# Designing a minibinder for a YjcQ family protein

The target is a YjcQ family protein from Acidaminococcus massiliensis.

Target sequence: MDNIRIIYRILSVLNSSMDTETFDERSLSPETLGITRARLLSLMRMLIQGGLVEGISVDVDTDGHFLVSKGRPRITLKGLDRLYPHDDYEKPKPNPLYTHGI

Starting binder sequence: MSEKLVKKAAKAIYKELEKYAKDANELVIELEDGKEYIYPSDKLEDHAKNLAKRILKGTKIKHVYLINEKTGKKVKASAKVLKKKVKKAKKAA

Co-folded model of the target and the binder:
């Protein structure tokens, strides 16, 4: 499974978690996503640095090892935009009944 | 921190860990403040070196876990015992 598809799944899980009071960490486990722990932590760090995810930190120390904060990861507005891109929904679309009347 | 001291401390930790966690490939160090160092899939020798470095730096370690990522087996190592091993190695260096 490529990294873009894994990122989509991460964002989808975080989007769905907005419907619950608690976050089930198993929904983002390496086993559930079918990836290694190292790949998951790298992808999470990328999403956090890119502003798509917030609520936790994933840092790499001077020795190149992961330091993870306590907390709940949350999707940001930028992450939602990545999940549901607004290509042409905001623009008028050709509609014979609509556009020909004006 | 000298590379010779780190090697000696790492050897002492490795000898302790291999008694009960020889098949482990992930190291997790839970800190007193709730943060975690996570060392994904690697050799136990390398994890012993990383743990030795954390102990020598005086990191405030709460718990140490060794995990086999393939089986999911998780073993808790005694932070107190590991600190004593490093202290003994430091005196001998």
């Amino acid at each position: 499974m490529d990294n873009i598809r894994i990122i989509y799944r991460i964002l989808s899980v975080l989007n769905s978690s907005m419907d619950t009071e608690t976050f089930d960490e198993r929904s983002l486990s390496p086993e559930t996503l079918g990836i290694t722990r190292a790949r998951l932590l790298s992808l999470m760090r990328m999403l956090i640095q890119g502003g798509l995810v917030e609520g936790i930190s994933v840092d790499v120390d001077t020795d190149g090892h992961f330091l993870v904060s306590k907390g709940r990861p949350r999707i940001t507005l930028k992450g939602l935009d990545r999940l549901y891109p607004h290509d042409d929904y905001e623009k008028p679309k050709p509609n014979p009944l609509y556009t020909h009347g004006i | 921190m000298s590379e010779k001291l780190v090697k000696k401390a790492a050897k002492a930790i490795y000898k302790e860990l291999e008694k009960y966690a020889k098949d482990a490939n992930e190291l997790v160090i839970e800190l007193e403040d709730g943060k975690e160092y996570i060392y994904p899939s690697d050799k136990l020798e390398d994890h012993a070196k990383n743990l030795a470095k954390r102990i020598l730096k005086g990191t405030k370690i709460k718990h140490v876990y060794l995990i086999n990522e393939k089986t999911g087996k998780k073993v808790k190592a005694s932070a107190k015992v590991l600190k004593k091993k490093v202290k003994k190695a430091k005196k001998a260096a």

Every structure and every shift in binding described here is a computed prediction, not a measurement.

1. Does giving the binder threonine in place of Ile38 and tyrosine in place of Asn50 improve binding? No, predicted binding declines sharply. Ile38 rests against the target's Arg37, Leu41 and Val68 and forms a backbone hydrogen bond with its Phe66, while Asn50 only grazes its His65. The variant cannot be placed reliably. Threonine may be too polar for this patch, but either change could be responsible.

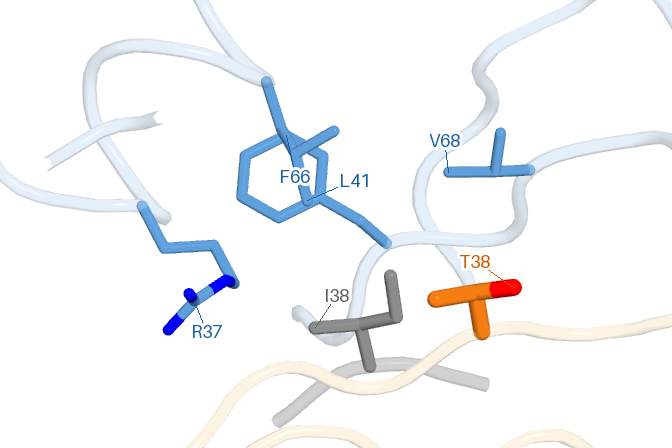
Threonine (orange) in place of Ile38 (gray), with target Arg37, Leu41, Phe66 and Val68 in blue. Each close-up shows one of several predicted models, with close polar atoms joined by dashes; the text counts only contacts that most of the models share.

2. Is phenylalanine in place of Tyr37 an improvement on the parent sequence, the best design so far? No, it is a predicted setback. Tyr37 lies against the target's Asp61 and Leu67. Only a hydroxyl group is removed, but with no dependable model of the new complex, the reason stays open.

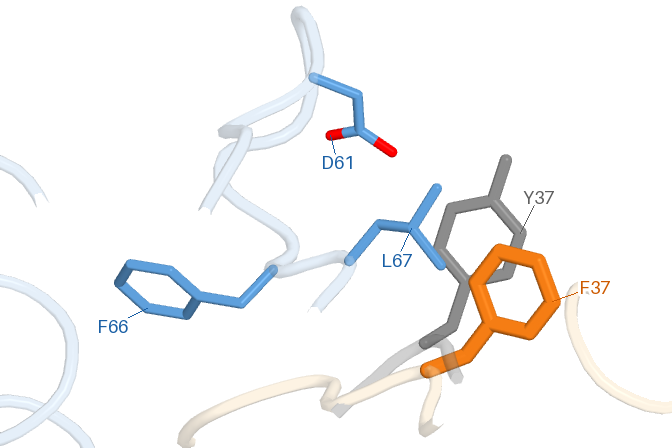
Phenylalanine in place of Tyr37, with target Asp61, Phe66 and Leu67.

3. In which direction do methionine in place of Glu26 and tryptophan in place of Asn50 push binding? Downward, by prediction. The variant's position on the target is uncertain. Methionine cannot keep Glu26's salt bridge to target Arg37, a plausible cost, though the bulky tryptophan may also fit poorly near target His65.

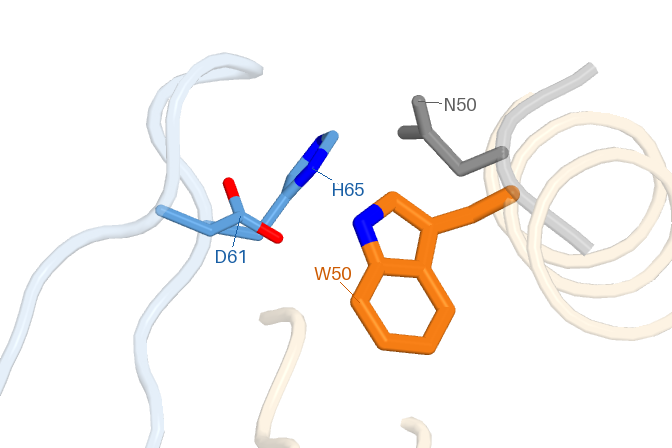
Tryptophan in place of Asn50, with target Asp61 and His65.

4. What does phenylalanine in place of Pro40 do to the strength of the complex? It greatly strengthens the modelled complex, and this becomes the parent sequence. Proline touches the target's Arg37, Ala38 and Phe66; phenylalanine also reaches its Leu41. Elsewhere, binder Glu69 settles against target Thr36 and Arg37, hydrogen bonding to the latter's backbone, while binder Ile38 and Arg54 let go of target Arg37 and Asp61, respectively. A larger hydrophobic residue probably suits both this patch and the binder's strand better than proline does.

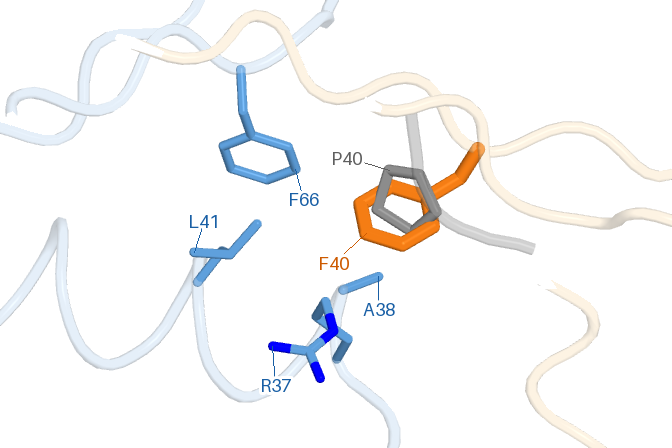
Phenylalanine in place of Pro40, with target Arg37, Ala38, Leu41 and Phe66.

5. Does binding go down with lysine in place of Phe40 and serine in place of Glu69? Yes, it is predicted to fall steeply. No trustworthy arrangement of the complex emerges. Lysine would bring positive charge beside target Arg37, and serine may be too short to reach that residue's backbone as Glu69 does. The effects cannot be separated here.

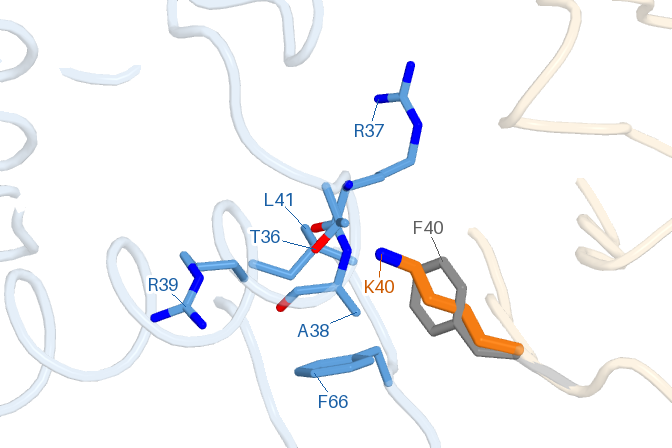
Lysine in place of Phe40, laid onto the parent's pose, with target Arg37, Ala38, Leu41 and Phe66.

6. Compared with the parent sequence, do aspartate in place of Glu26 and glutamate in place of Asn50 improve binding? No, computed binding declines greatly. Asp26 keeps the salt bridge to target Arg37, and Glu50 brushes target His65 just as asparagine does, so the contacts do not explain the loss.

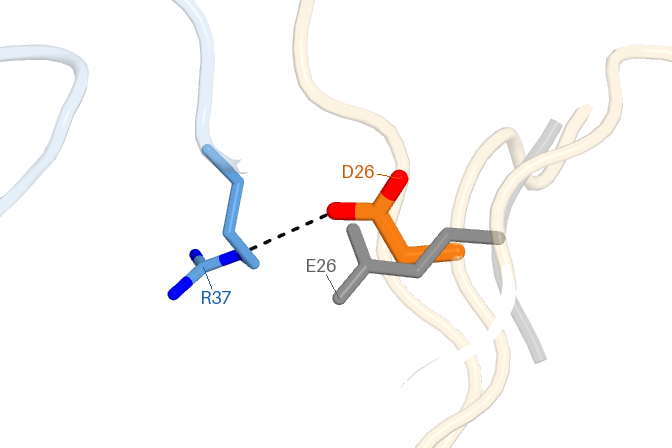
Aspartate in place of Glu26, with target Arg37.

7. Is the variant with serine in place of Lys35 and histidine in place of Gly72 an improvement? Yes, a predicted improvement, and both changes carry forward. Lys35 leans on target Leu67, whereas serine only skims the target from Leu67 to Lys70. His72 meets target Glu31, where glycine has no lasting partner. That added polar neighbour may help, but neither change is tested alone.

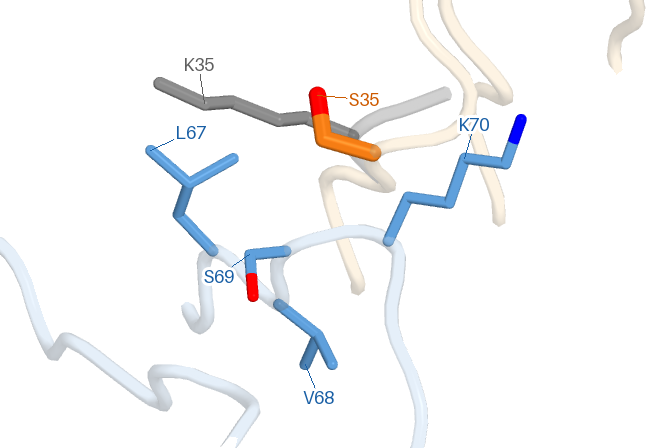
Serine in place of Lys35, with target Leu67, Val68, Ser69 and Lys70.

8. Which way do leucine in place of Glu26 and threonine in place of Glu36 push binding? Far downward, in the prediction. The variant finds no reliable placement. Glu36 bonds to target Val68 through its backbone, which threonine could also do, so suspicion falls more on leucine, which cannot form the salt bridge to target Arg37.

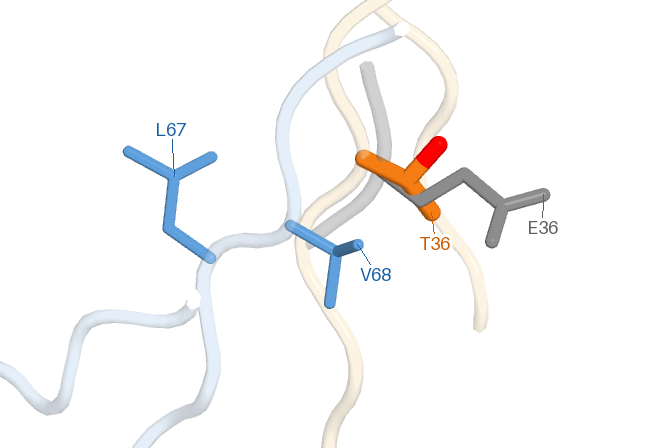
Threonine in place of Glu36, with target Leu67 and Val68.

9. Does binding drop with valine in place of Tyr37 and serine in place of Tyr39? No, predicted binding rises instead, giving a new parent sequence. The smaller residues keep the tyrosines' contacts with target Leu67 and His65, respectively. On the binder's second helix, Asn50 now nestles against target His65, while Arg54 hydrogen bonds to that histidine and forms a salt bridge with target Asp61. Removing the rings may let the helix approach more closely.

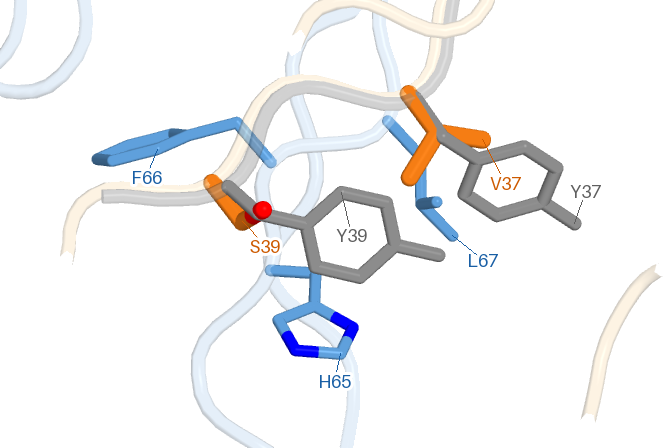
Valine and serine in place of Tyr37 and Tyr39, with target His65, Phe66 and Leu67.

10. What do aspartate in place of Lys53 and histidine in place of Arg54 do to the complex's strength? Nothing notable is predicted, so the parent sequence stays. The salt bridges from Lys53 to target Asp63 and from Arg54 to target Asp61 disappear, as does the hydrogen bond to target His65. These links seem to contribute little, perhaps because water competes for them.

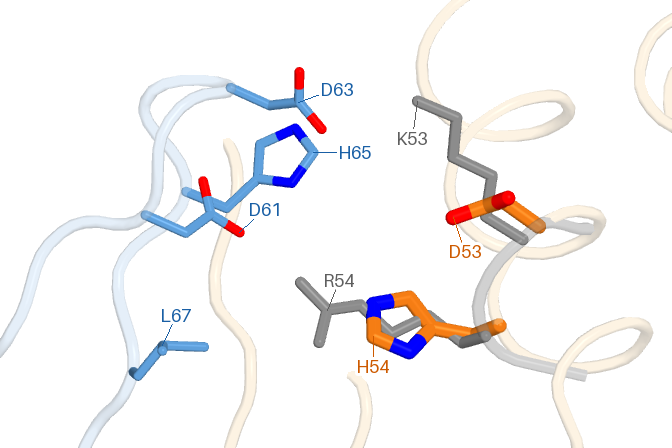
Aspartate and histidine in place of Lys53 and Arg54, with target Asp61, Asp63 and His65.

11. Do glutamate in place of Ile38 and lysine in place of Glu69 improve binding? No, it is expected to decline. Glu38 keeps the contacts with target Leu41 and Phe66 and gains a salt bridge to target Arg37, but binder Glu26 loses its own. Lys69 gives up the hold on target Thr36 and Arg37, and binder Arg54 loses its bond to target His65. The new bridge may merely replace the old, leaving the other losses uncompensated.

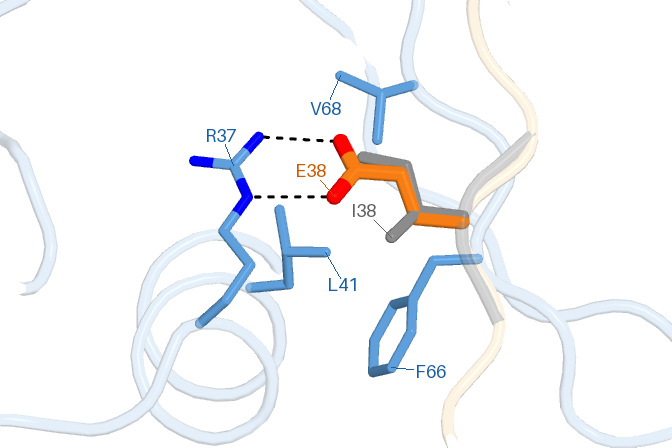
Glutamate in place of Ile38, with target Arg37, Leu41 and Phe66.

12. Are leucine in place of Tyr14 and glutamine in place of Arg54 an improvement? No, predicted binding is on par. Neither residue at binder position 14 steadily engages the target. Gln54 drops arginine's links to target Asp61 and His65, again suggesting that they are dispensable.

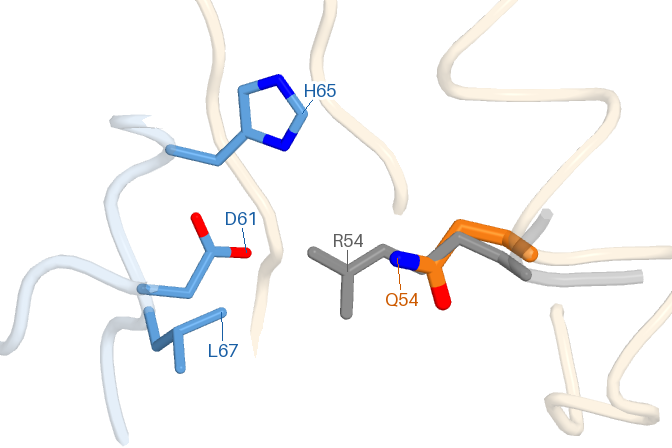
Glutamine in place of Arg54, with target Asp61, His65 and Leu67.

13. In which direction do aspartate in place of Ile38 and arginine in place of Glu69 move binding? Steeply downward, as modelled. Asp38 retains the contacts with target Leu41 and Phe66, but Arg69 disengages from target Thr36 and Arg37. Binder Ser39 replaces Arg54 in hydrogen bonding to target His65. An acid against leucine and a positive charge near target Arg37 are both plausible penalties.

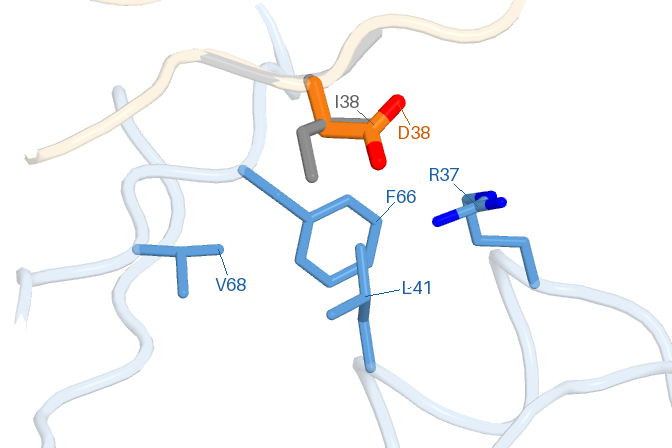
Aspartate in place of Ile38, with target Arg37, Leu41 and Phe66.

14. Does binding go down with valine in place of Ile38 and asparagine in place of Arg54? No, it stays level in the prediction. Valine, branched and hydrophobic like isoleucine, preserves the contact with target Leu41 and the backbone bond to target Phe66. Asn54 loses arginine's links to target Asp61 and His65, apparently at little cost.

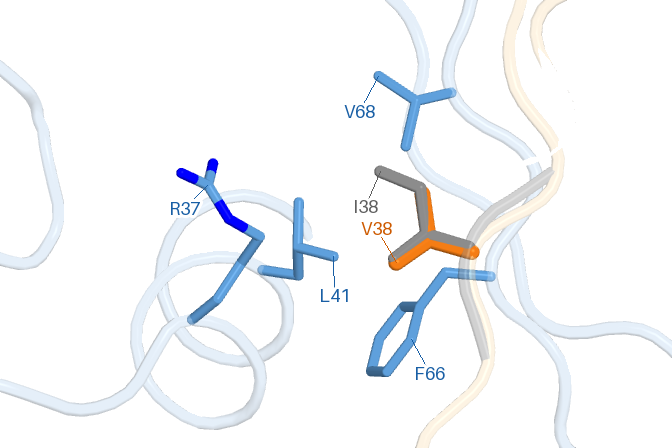
Valine in place of Ile38, with target Arg37, Leu41 and Phe66.

15. What does restoring proline in place of Phe40 do to the complex? It weakens predicted binding. Proline touches target Ala38 and Phe66 but misses Arg37 and Leu41. Binder Glu26 and Ile38 close in on target Arg37, binder Lys53 loses its bridge to target Asp63, and binder Ser39 takes over Arg54's bond to target His65. This reshuffling seemingly cannot make up for losing phenylalanine.

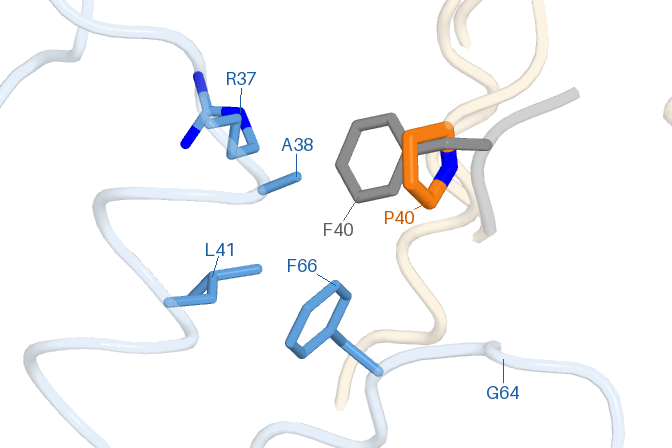
Proline in place of Phe40, with target Arg37, Ala38, Leu41 and Phe66.

16. Does isoleucine in place of Phe40 improve on the parent sequence? No, computed binding is on a par. Of phenylalanine's partners, isoleucine keeps only target Arg37, which binder Glu26 now also presses against. Neither the ring nor its wider reach seems essential; a sizeable hydrophobic residue suited to a strand may be enough.

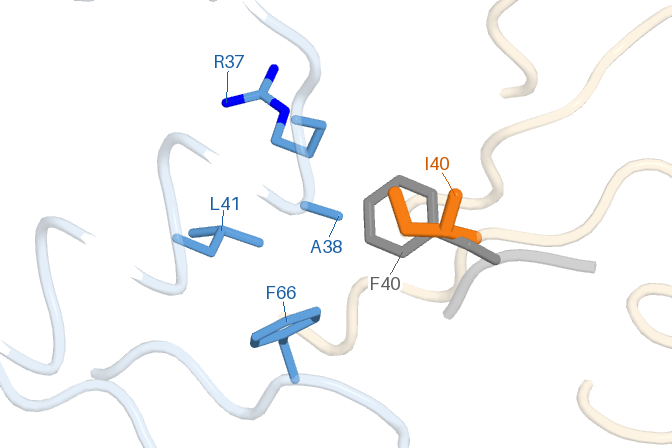
Isoleucine in place of Phe40, with target Arg37, Ala38, Leu41 and Phe66.

17. Is lysine in place of Glu36 an improvement? No, it is predicted to bind about equally well. Both residues make the same backbone hydrogen bond with target Val68, which probably explains why reversing the side chain's charge matters so little.

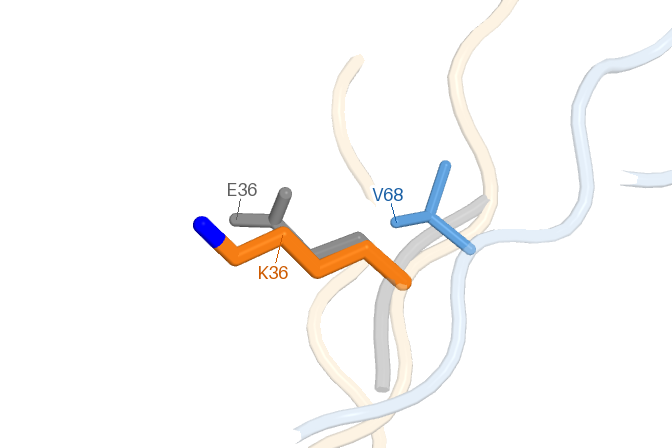
Lysine in place of Glu36, with target Val68.

The best design comes from step 9 and carries Ser35, Val37, Ser39, Phe40 and His72. It is predicted to bind far better than the start, and its interface is modelled with confidence.

Final binder sequence: MSEKLVKKAAKAIYKELEKYAKDANELVIELEDGSEVISFSDKLEDHAKNLAKRILKGTKIKHVYLINEKTHKKVKASAKVLKKKVKKAKKAA

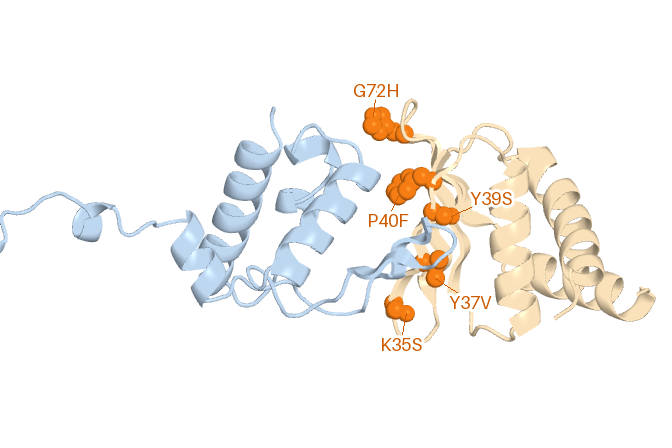
The final complex, with the target pale blue, the binder pale orange and side chains that differ from the start as orange spheres.

What does this target want from a binder? The predictions favor a strand whose positions 36 and 38 pair with the backbone of target Val68 and Phe66. Binder position 40 prefers a substantial hydrophobic residue, phenylalanine or isoleucine, over proline. Paired changes suggest keeping isoleucine or valine at 38, against target Leu41, and glutamates at 26 and 69, around target Arg37. They also favor valine at 37 together with serine at 39, and serine at 35 together with histidine at 72.

The predictions discourage polar or acidic residues at binder position 38, positive charge at 40 or 69, and replacing Glu26 or Asn50, though all of that evidence comes from combined changes. Phenylalanine at 37 fares worse than tyrosine on its own. The charge at 36 and the salt bridges from 53 and 54 appear to matter little.